# Tuning a minibinder against a Chloroflexota deazaflavin-dependent oxidoreductase

An arginine on a loop just past the target's N-terminal helix was the landmark of this site, a positive charge beside a stretch of acidic and hydrophobic side chains. The target was a nitroreductase family deazaflavin-dependent oxidoreductase from a Chloroflexota bacterium, possibly just one domain of it. Every structure and binding effect described here was computed, and none was measured.

Target sequence: MDEIGLSLAGDGRVALLTTSGSRTGQPRTTAVGFVEEPDGSILVAATDPEAAWARNLDADPACEVEIGGRRFEATADRLGSVDHARAVHELILRYGTPSEGLGRGPSFRLEPIGEND

Starting binder, 92 residues: MKRKLTKKQKERIEKSWEEVKKKFDKSVKEKNLTPAQIDNQEYVLRKIFKYLFEGDFDIAKKFWEYIKKIGLYNDEEIEYFLDKFLEEMYND

Here is the predicted structure of the unmutated complex.
């Protein structure tokens, strides 16, 4: 994990998303932009259609999320076209217009299973 | 990797910070940035200059490249300015 990504996550600017590697089963952590919904779930989107974390979630939806001081287990639901468009819009409202990739990769809703401290 | 800053380096960093703040204020107004966008972009700029004032030029450059990679910043004028300035300070 990149030390810069850890710092950003600690400041609540990105989420640390830990997925199970689709080929290895080993945990893999990456930093992703996020938007939190009122129910506590979060929306994430890949800028790259081939993003490893997105493939991992398709293979195994169980994941762990860390934002600031809050850490929790979640299950991922891949978003359909309408919810995908909304998620991308919300991410743009938070982070600004992205590089040319956002919206072309998949998006997910990460629903908390339980709360970790 | 931390460098001890000369008086001239401190002055260059201060001058560049003032110039970046002016460009940022203009961008906020011209692009109608949302409050979240303003907060995130100001955070990025302040973090870069914190590293520069601490003499961590390599870290400042790596941080900026990471921010661009993950899309936390996208203002063409500010990107051009920072790309040039960070390269100058890194090679100085």
């Amino acid at each position: 994990m990149d030390e810069i990504g850890l710092s950003l996550a600690g400041d609540g600017r990105v989420a640390l998303l830990t997925t199970s590697g689709s080929r290895t089963g080993q945990p893999r952590t990456t930093a992703v932009g996020f938007v939190e919904e009122p129910d506590g779930s979060i929306l994430v989107a890949a800028t790259d259609p081939e993003a490893a974390w997105a493939r991992n979630l398709d293979a195994d939806p169980a994941c762990e999320v860390e934002i600031g001081g809050r850490r929790f287990e979640a299950t991922a639901d891949r978003l359909g076209s309408v919810d995908h468009a909304r998620a991308v819009h919300e991410l743009i409202l938070r982070y600004g217009t992205p590089s040319e990739g956002l919206g072309r990769g998949p998006s997910f809703r990460l629903e908390p299973i339980g709360e970790n401290d | 990797m931390k460098r001890k800053l000369t008086k001239k380096q401190k002055e260059r960093i201060e001058k560049s910070w003032e110039e970046v703040k002016k460009k940022f204020d203009k961008s906020v107004k011209e692009k109608n940035l949302t409050p979240a966008q303003i907060d995130n972009q100001e955070y990025v700029l302040r973090k870069i200059f914190k590293y520069l004032f601490e003499g961590d030029f390599d870290i400042a450059k790596k941080f900026w490249e990471y921010i661009k990679k993950i899309g936390l910043y996208n203002d063409e004028e500010i990107e051009y300015f920072l790309d040039k300035f960070l390269e100058e300070m890194y090679n100085d």

In the starting model, binder helix 2 presented D39 to that arginine, target R13, and laid Y43 against target L8, D11 and R13. Helix 3 covered target I4 and L8, while the following loop reached target Y95 and T97. Each design was compared with the parent sequence, meaning the best one up to that point. All mutations were in the binder.

## Helix 2 and the loop at position 74

The first design combined I59K with N74D and was predicted to be beneficial. In the loop, D74 kept the asparagine's hydrogen bond to the backbone of target T97 and added contact with P98. Position 59, in helix 3, had no consistent contact with the target before or after. Either mutation could have been responsible, and both entered the parent sequence.

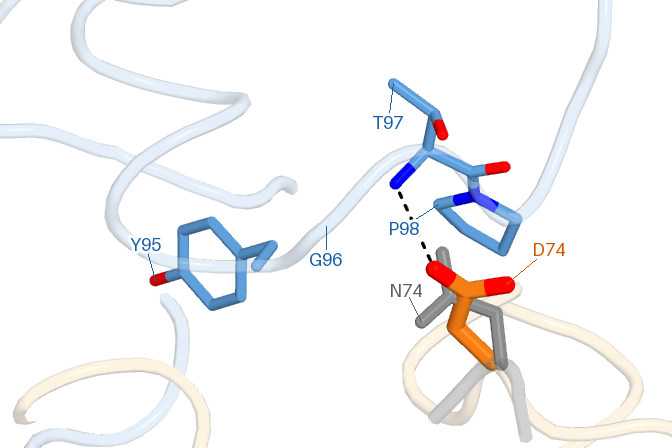
N74D near target Y95, G96, T97 and P98, with the old side chain in gray, the new one in orange and target residues in blue. These views use one predicted model apiece and draw its polar contacts as dashes; some don't hold up in repeat predictions, and the text doesn't count them.

Y43L together with D74F was expected to hurt badly. Binder Y43 had rested its ring against target L8, D11 and R13 and hydrogen-bonded to D11, while D74 had bonded to target T97. Neither replacement side chain can hydrogen-bond, which may have mattered, but the complex could not be modelled reliably. The pair was discarded.

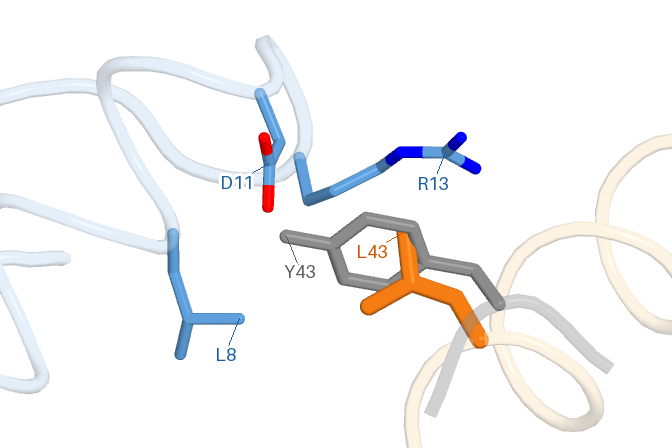
Y43L with target L8, D11 and R13.

Q37I, in helix 2, was predicted to be neutral. The glutamine had hydrogen-bonded to the backbone of target I92 and touched L93 and G96. Isoleucine gave up that bond but lay along target L93, R94, Y95 and G96, so broader contact plausibly offset the polar loss. Q37 stayed.

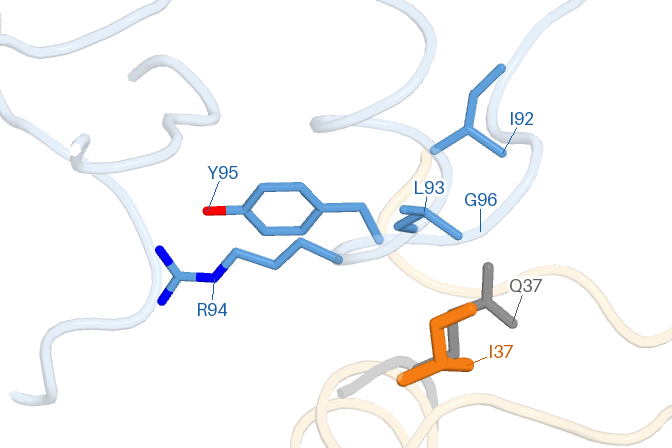
Q37I beside the target stretch from I92 to G96.

## Helix 3 and the target's N-terminus

Y66F scored about level with the parent sequence and was not adopted. Phenylalanine preserved the tyrosine's contacts with target D2, I4, G5 and L8 and also reached A31. The hydroxyl apparently contributed little at this helix 3 position.

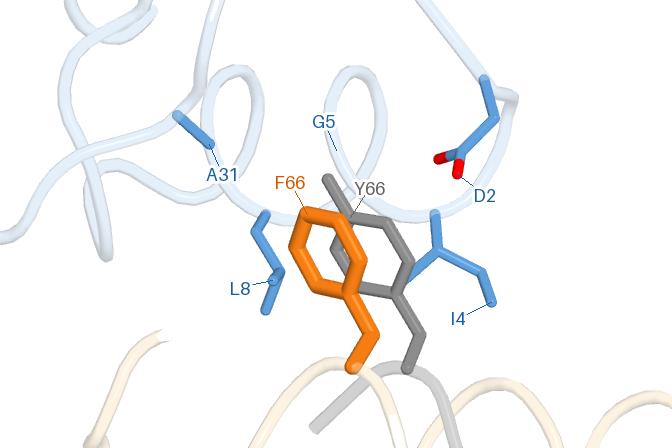
Y66F among target D2, I4, G5, L8 and A31.

Pairing Y66E with F85L was predicted to diminish binding. The glutamate still touched target I4, but it lost the ring's contacts with G5 and L8 and put a negative charge close to target D2. Binder I70 picked up target V14, and position 85 in helix 4 made no lasting contact in either form. Charge repulsion was a likely cause, although F85L could have affected the binder's fold. Neither was kept.

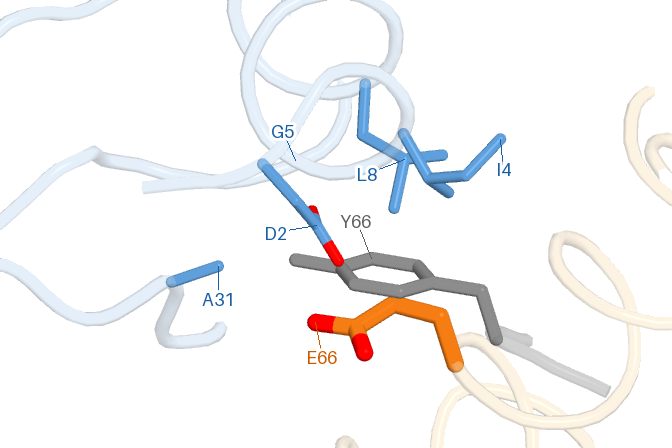
Y66E with target D2, I4, G5, L8 and A31.

The design carrying Q37F and I67V scored far below the parent sequence and was dropped. It replaced the glutamine bonded to target I92 with a bulky ring and shortened the helix 3 side chain that touched target L8. Crowding at one spot or a gap at the other was conceivable, but no trustworthy arrangement emerged to distinguish them.

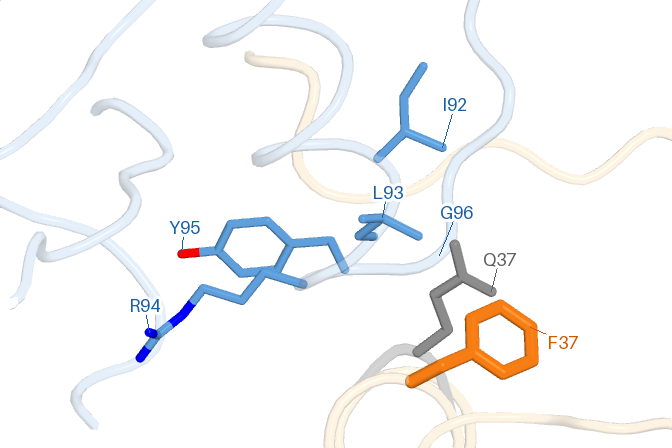
Q37F near target I92, L93, R94, Y95 and G96.

Y66W plus I67M was expected to hurt. Locally, little looked amiss: tryptophan retained the tyrosine's contacts and added a hydrogen bond to target D2, and methionine still met target L8. However, binder D74 lost its bond to the target T97 backbone. The new side chains may have shifted the binder, though the contacts gave no clear explanation. The parent sequence stood.

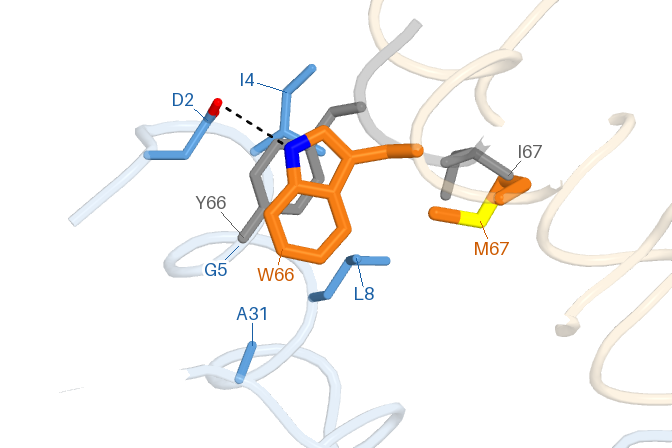
Y66W and I67M facing target D2, I4, G5, L8 and A31.

K62N with F63W, both in helix 3, was predicted to be deleterious and was not retained. Position 62 only grazed target I4 with either side chain. Binder F63 had spanned target I4 and L8, whereas tryptophan met only I4. The larger ring may have fitted this hydrophobic patch less well, though losing the lysine could also have contributed.

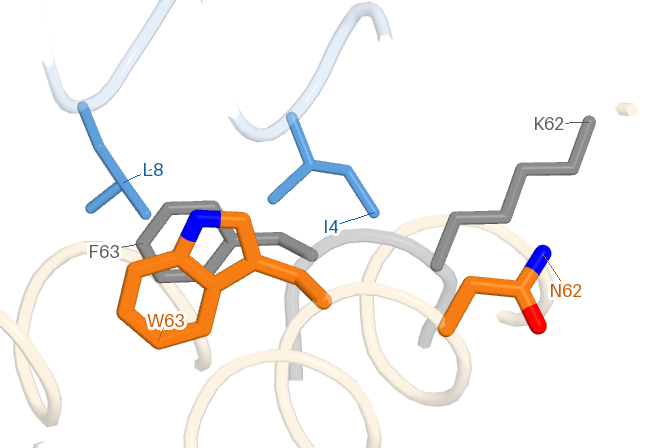
F63W and K62N next to target I4 and L8.

## Charged side chains on helices 2 and 3

On its own, D39T was predicted to diminish binding sharply. The aspartate in helix 2 had formed a salt bridge with target R13, and the uncharged threonine only brushed that arginine. A new contact between binder D74 and target G96 did not make up for it. This pointed to the charge pair as a major contributor, and D39 remained.

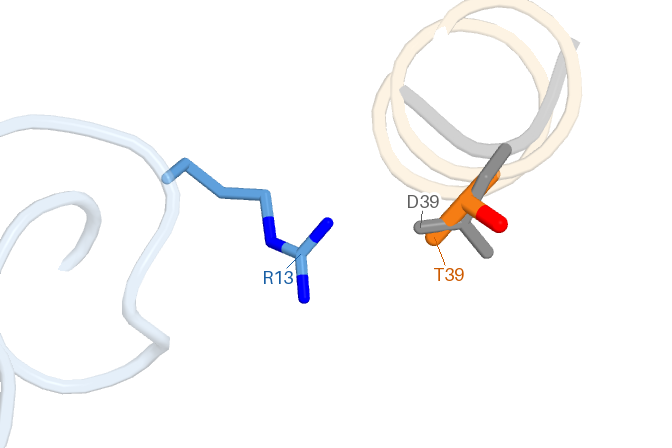
D39T opposite target R13.

D58E was expected to make no real difference. Neither acid at this helix 3 position engaged the target consistently, so lengthening the side chain while keeping its charge gave little reason for a change. The aspartate was left in place.

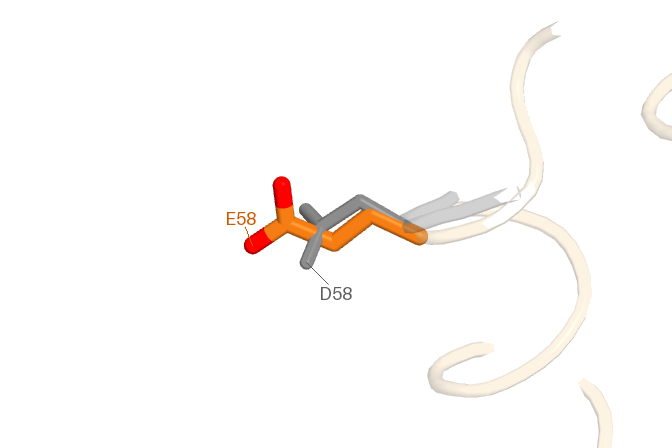
D58E, with no target residue close enough to be drawn.

D39Y scored far below the parent sequence. An aromatic ring can stack against arginine, but it cannot supply the negative charge that had paired with target R13, and this complex had no dependable model. Both a small and a large uncharged replacement had now fared poorly, supporting the inference that the charge mattered. The mutation was rejected.

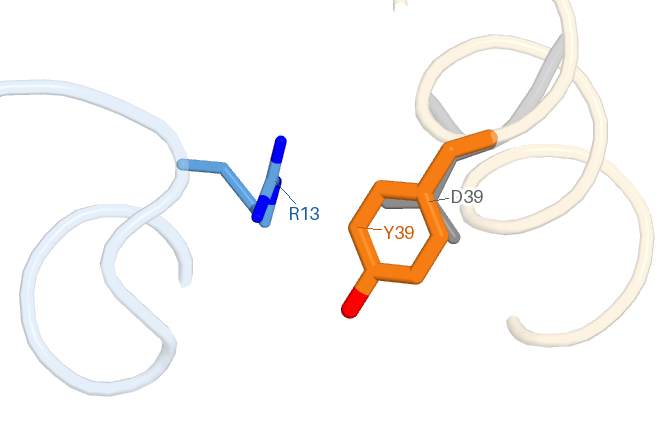
D39Y and target R13.

For K47H, the predicted effect was neutral. The helix 2 lysine had made a salt bridge with target D11, which histidine scarcely reached. Unlike the bridge to R13, this one seemed dispensable, perhaps because a flexible lysine exposed to water gains little from pairing. K47 was retained.

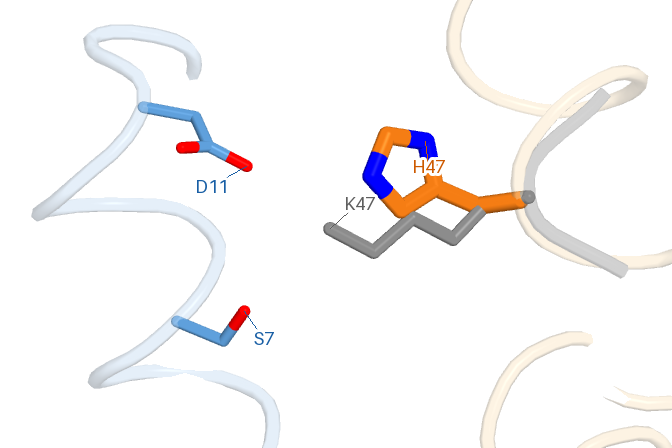
K47H near target S7 and D11.

## Contacts around target L8 and P98

I67Y combined with G71N was predicted to be strongly deleterious, and both were set aside. Tyrosine added bulk where isoleucine had met target L8. Asparagine replaced a loop glycine that lightly touched target P98 and may have allowed a tight turn. The binder's placement was too uncertain to attribute the result to either.

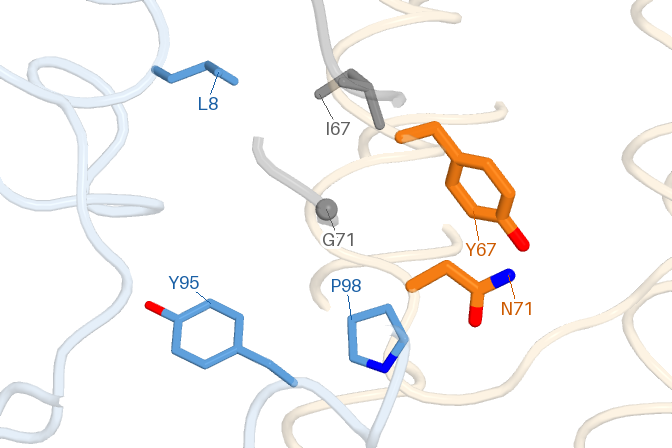
G71N and I67Y laid onto the earlier design's pose, with target L8, Y95 and P98.

Y43R with D74M was expected to hurt severely. Arginine might in principle pair with target D11, but it also put a positive charge where the tyrosine had touched target R13. Methionine removed the carboxylate near target T97. With no reliable model of the complex, the two effects could not be separated, and the parent sequence was unchanged.

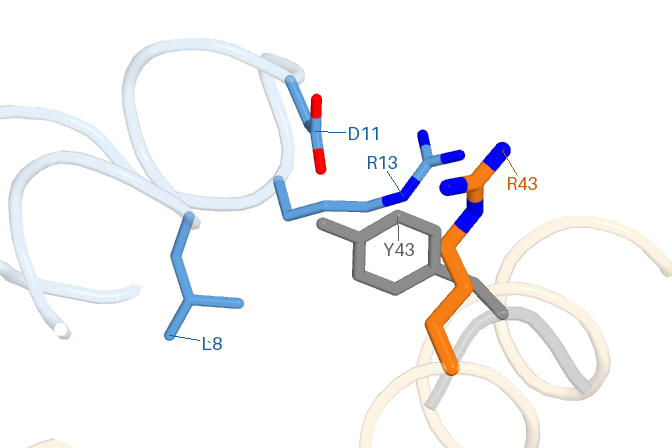
Y43R beside target L8, D11 and R13.

Two neighbouring loop mutations, Y73F and D74S, were together predicted to diminish binding greatly. Binder Y73 had only skimmed target P98, whereas D74 had held onto T97 and P98. Serine is polar but shorter and uncharged, so it might not have preserved that arrangement. This remained a guess, since no convincing complex was obtained, and neither mutation went forward.

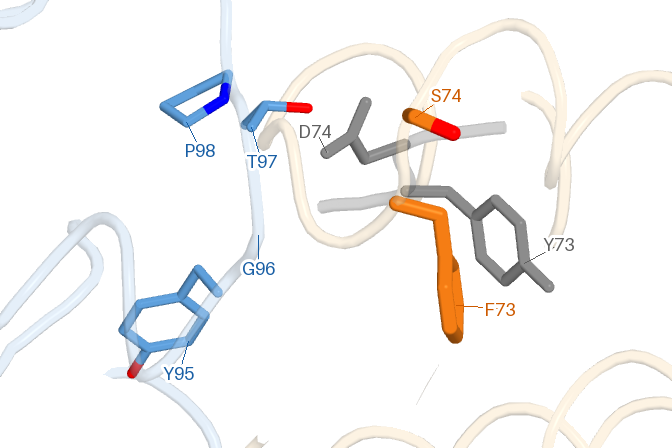
D74S and Y73F near target Y95, G96, T97 and P98.

## The face of the target's N-terminal helix

F63L alone scored below the parent sequence. Leucine kept target I4 but lost L8, as tryptophan had. Binder I67 also came away from L8 and binder Y66 from target D2, although binder K47 gained a hydrogen bond to target S7. Phenylalanine seemed to have the shape to bridge I4 and L8 and support its neighbours, so it stayed.

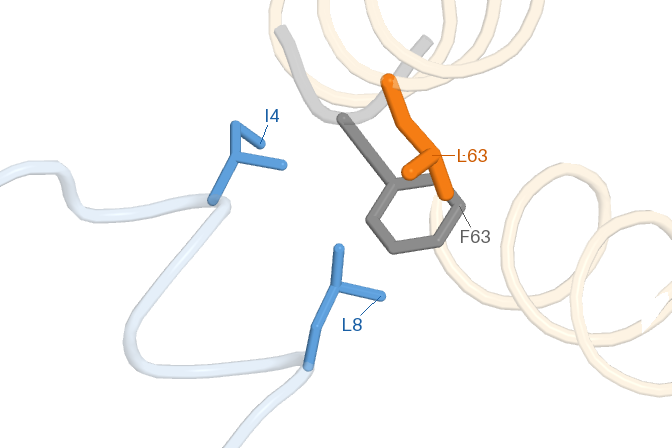
F63L against target I4 and L8.

The combination of Y66S and Y73F was predicted to be deleterious. Serine touched only target I4, giving up D2, G5 and L8, and F73 lost the faint contact with target P98. Binder L72 gained contact with target L8. Removing the ring at 66 without adding a compensating interaction probably cost something, though neither mutation was isolated. Both were discarded.

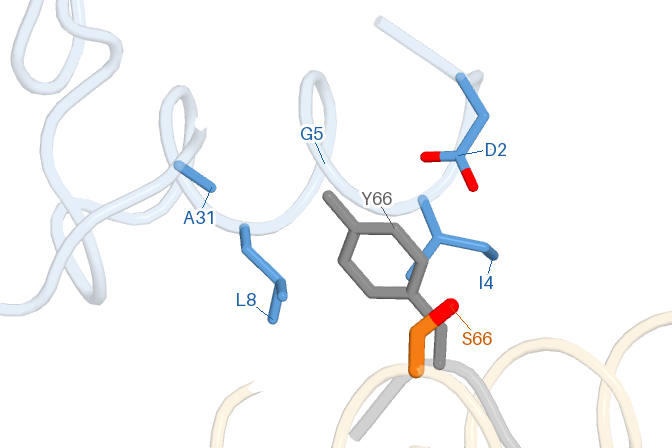
Y66S with target D2, I4, G5, L8 and A31.

Y43R by itself was expected to hurt badly and was not kept. Again the binder could not be placed with confidence, showing that this mutation was enough for a large predicted loss without D74M. Tyrosine likely suited this mixed surface because it could cover target L8 and bond to D11 without bringing a like charge up to R13.

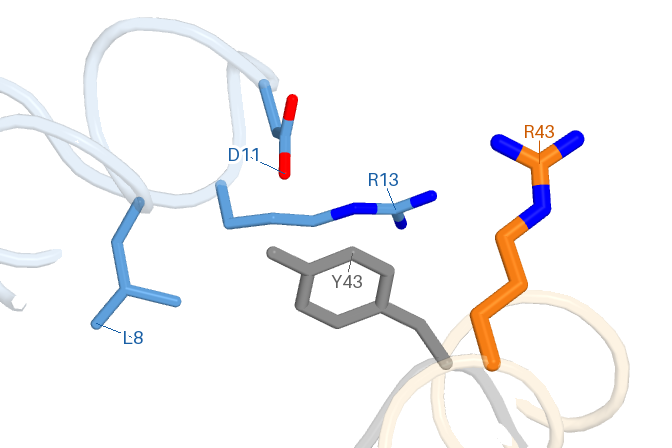
Y43R laid onto the earlier design's pose, with target L8, D11 and R13.

Y66K was predicted to boost binding substantially and joined the parent sequence. Lysine gave up the ring's contacts with target G5 and L8, but kept I4 and formed a salt bridge with D2. Elsewhere, binder Q37 gained a backbone-to-backbone hydrogen bond with target R94, binder N40 met target Y95, and binder I70 met target V32. Binder D74 lost its earlier bond to T97. Since the glutamate and serine designs also retained I4 yet scored lower, the positive charge was the likeliest source of the gain, perhaps aided by the shift in neighbouring contacts.

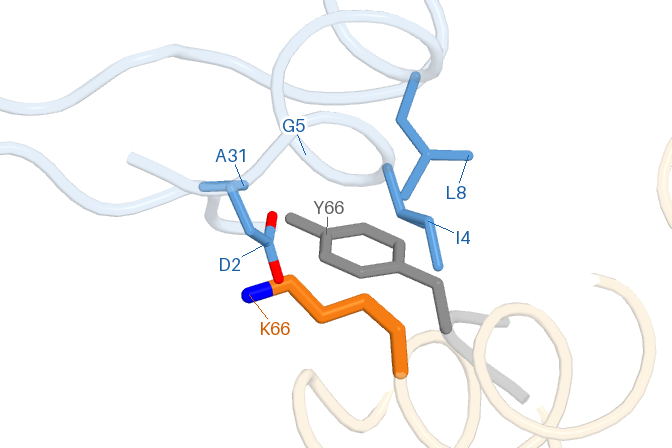
Y66K among target D2, I4, G5, L8 and A31.

## What the predictions favored at this site

The best design carried I59K, Y66K and N74D and scored far above the starting binder, with a confidently modelled interface.

Final sequence: MKRKLTKKQKERIEKSWEEVKKKFDKSVKEKNLTPAQIDNQEYVLRKIFKYLFEGDFDKAKKFWEKIKKIGLYDDEEIEYFLDKFLEEMYND

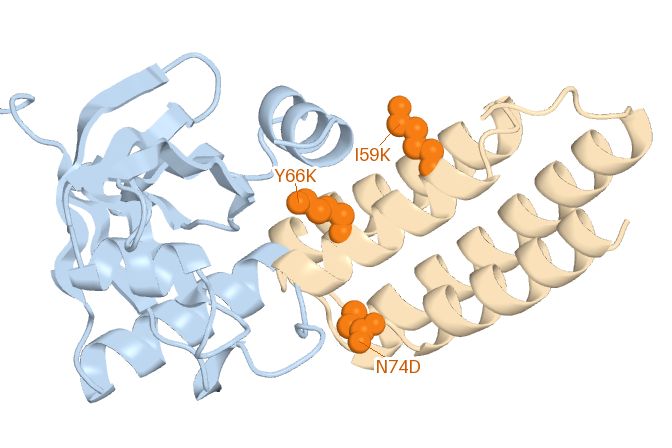
The whole final complex, with the target in pale blue, the binder in pale orange and side chains that differ from the start as orange spheres.

In this model, binder K59 paired with target E3, a bridge absent when it was first introduced. D74 touched target S99 and bonded to T97 through its own backbone, so the value of its carboxylate remained unsettled. Binder T34, Q37, N40 and Q41 hydrogen-bonded to the target backbone between I92 and Y95.

Above all, the predictions favored complementary charges: aspartate at binder position 39 for target R13, and lysine at 66 for target D2. Between those target residues, they favored tyrosine at 43 to cover L8 and bond to D11, and phenylalanine at 63 to span I4 and L8. There was some latitude at 37 for isoleucine, at 47 for histidine and at 58 for glutamate.

They argued against uncharged replacements at 39, arginine at 43 and leucine at 63. Designs with glutamate, serine or tryptophan at 66, tryptophan at 63, or replacements for I67 or D74 also scored lower, but each carried a second mutation. Keeping isoleucine at 67 against target L8 and aspartate at 74 near target T97 was therefore the cautious reading of the predictions.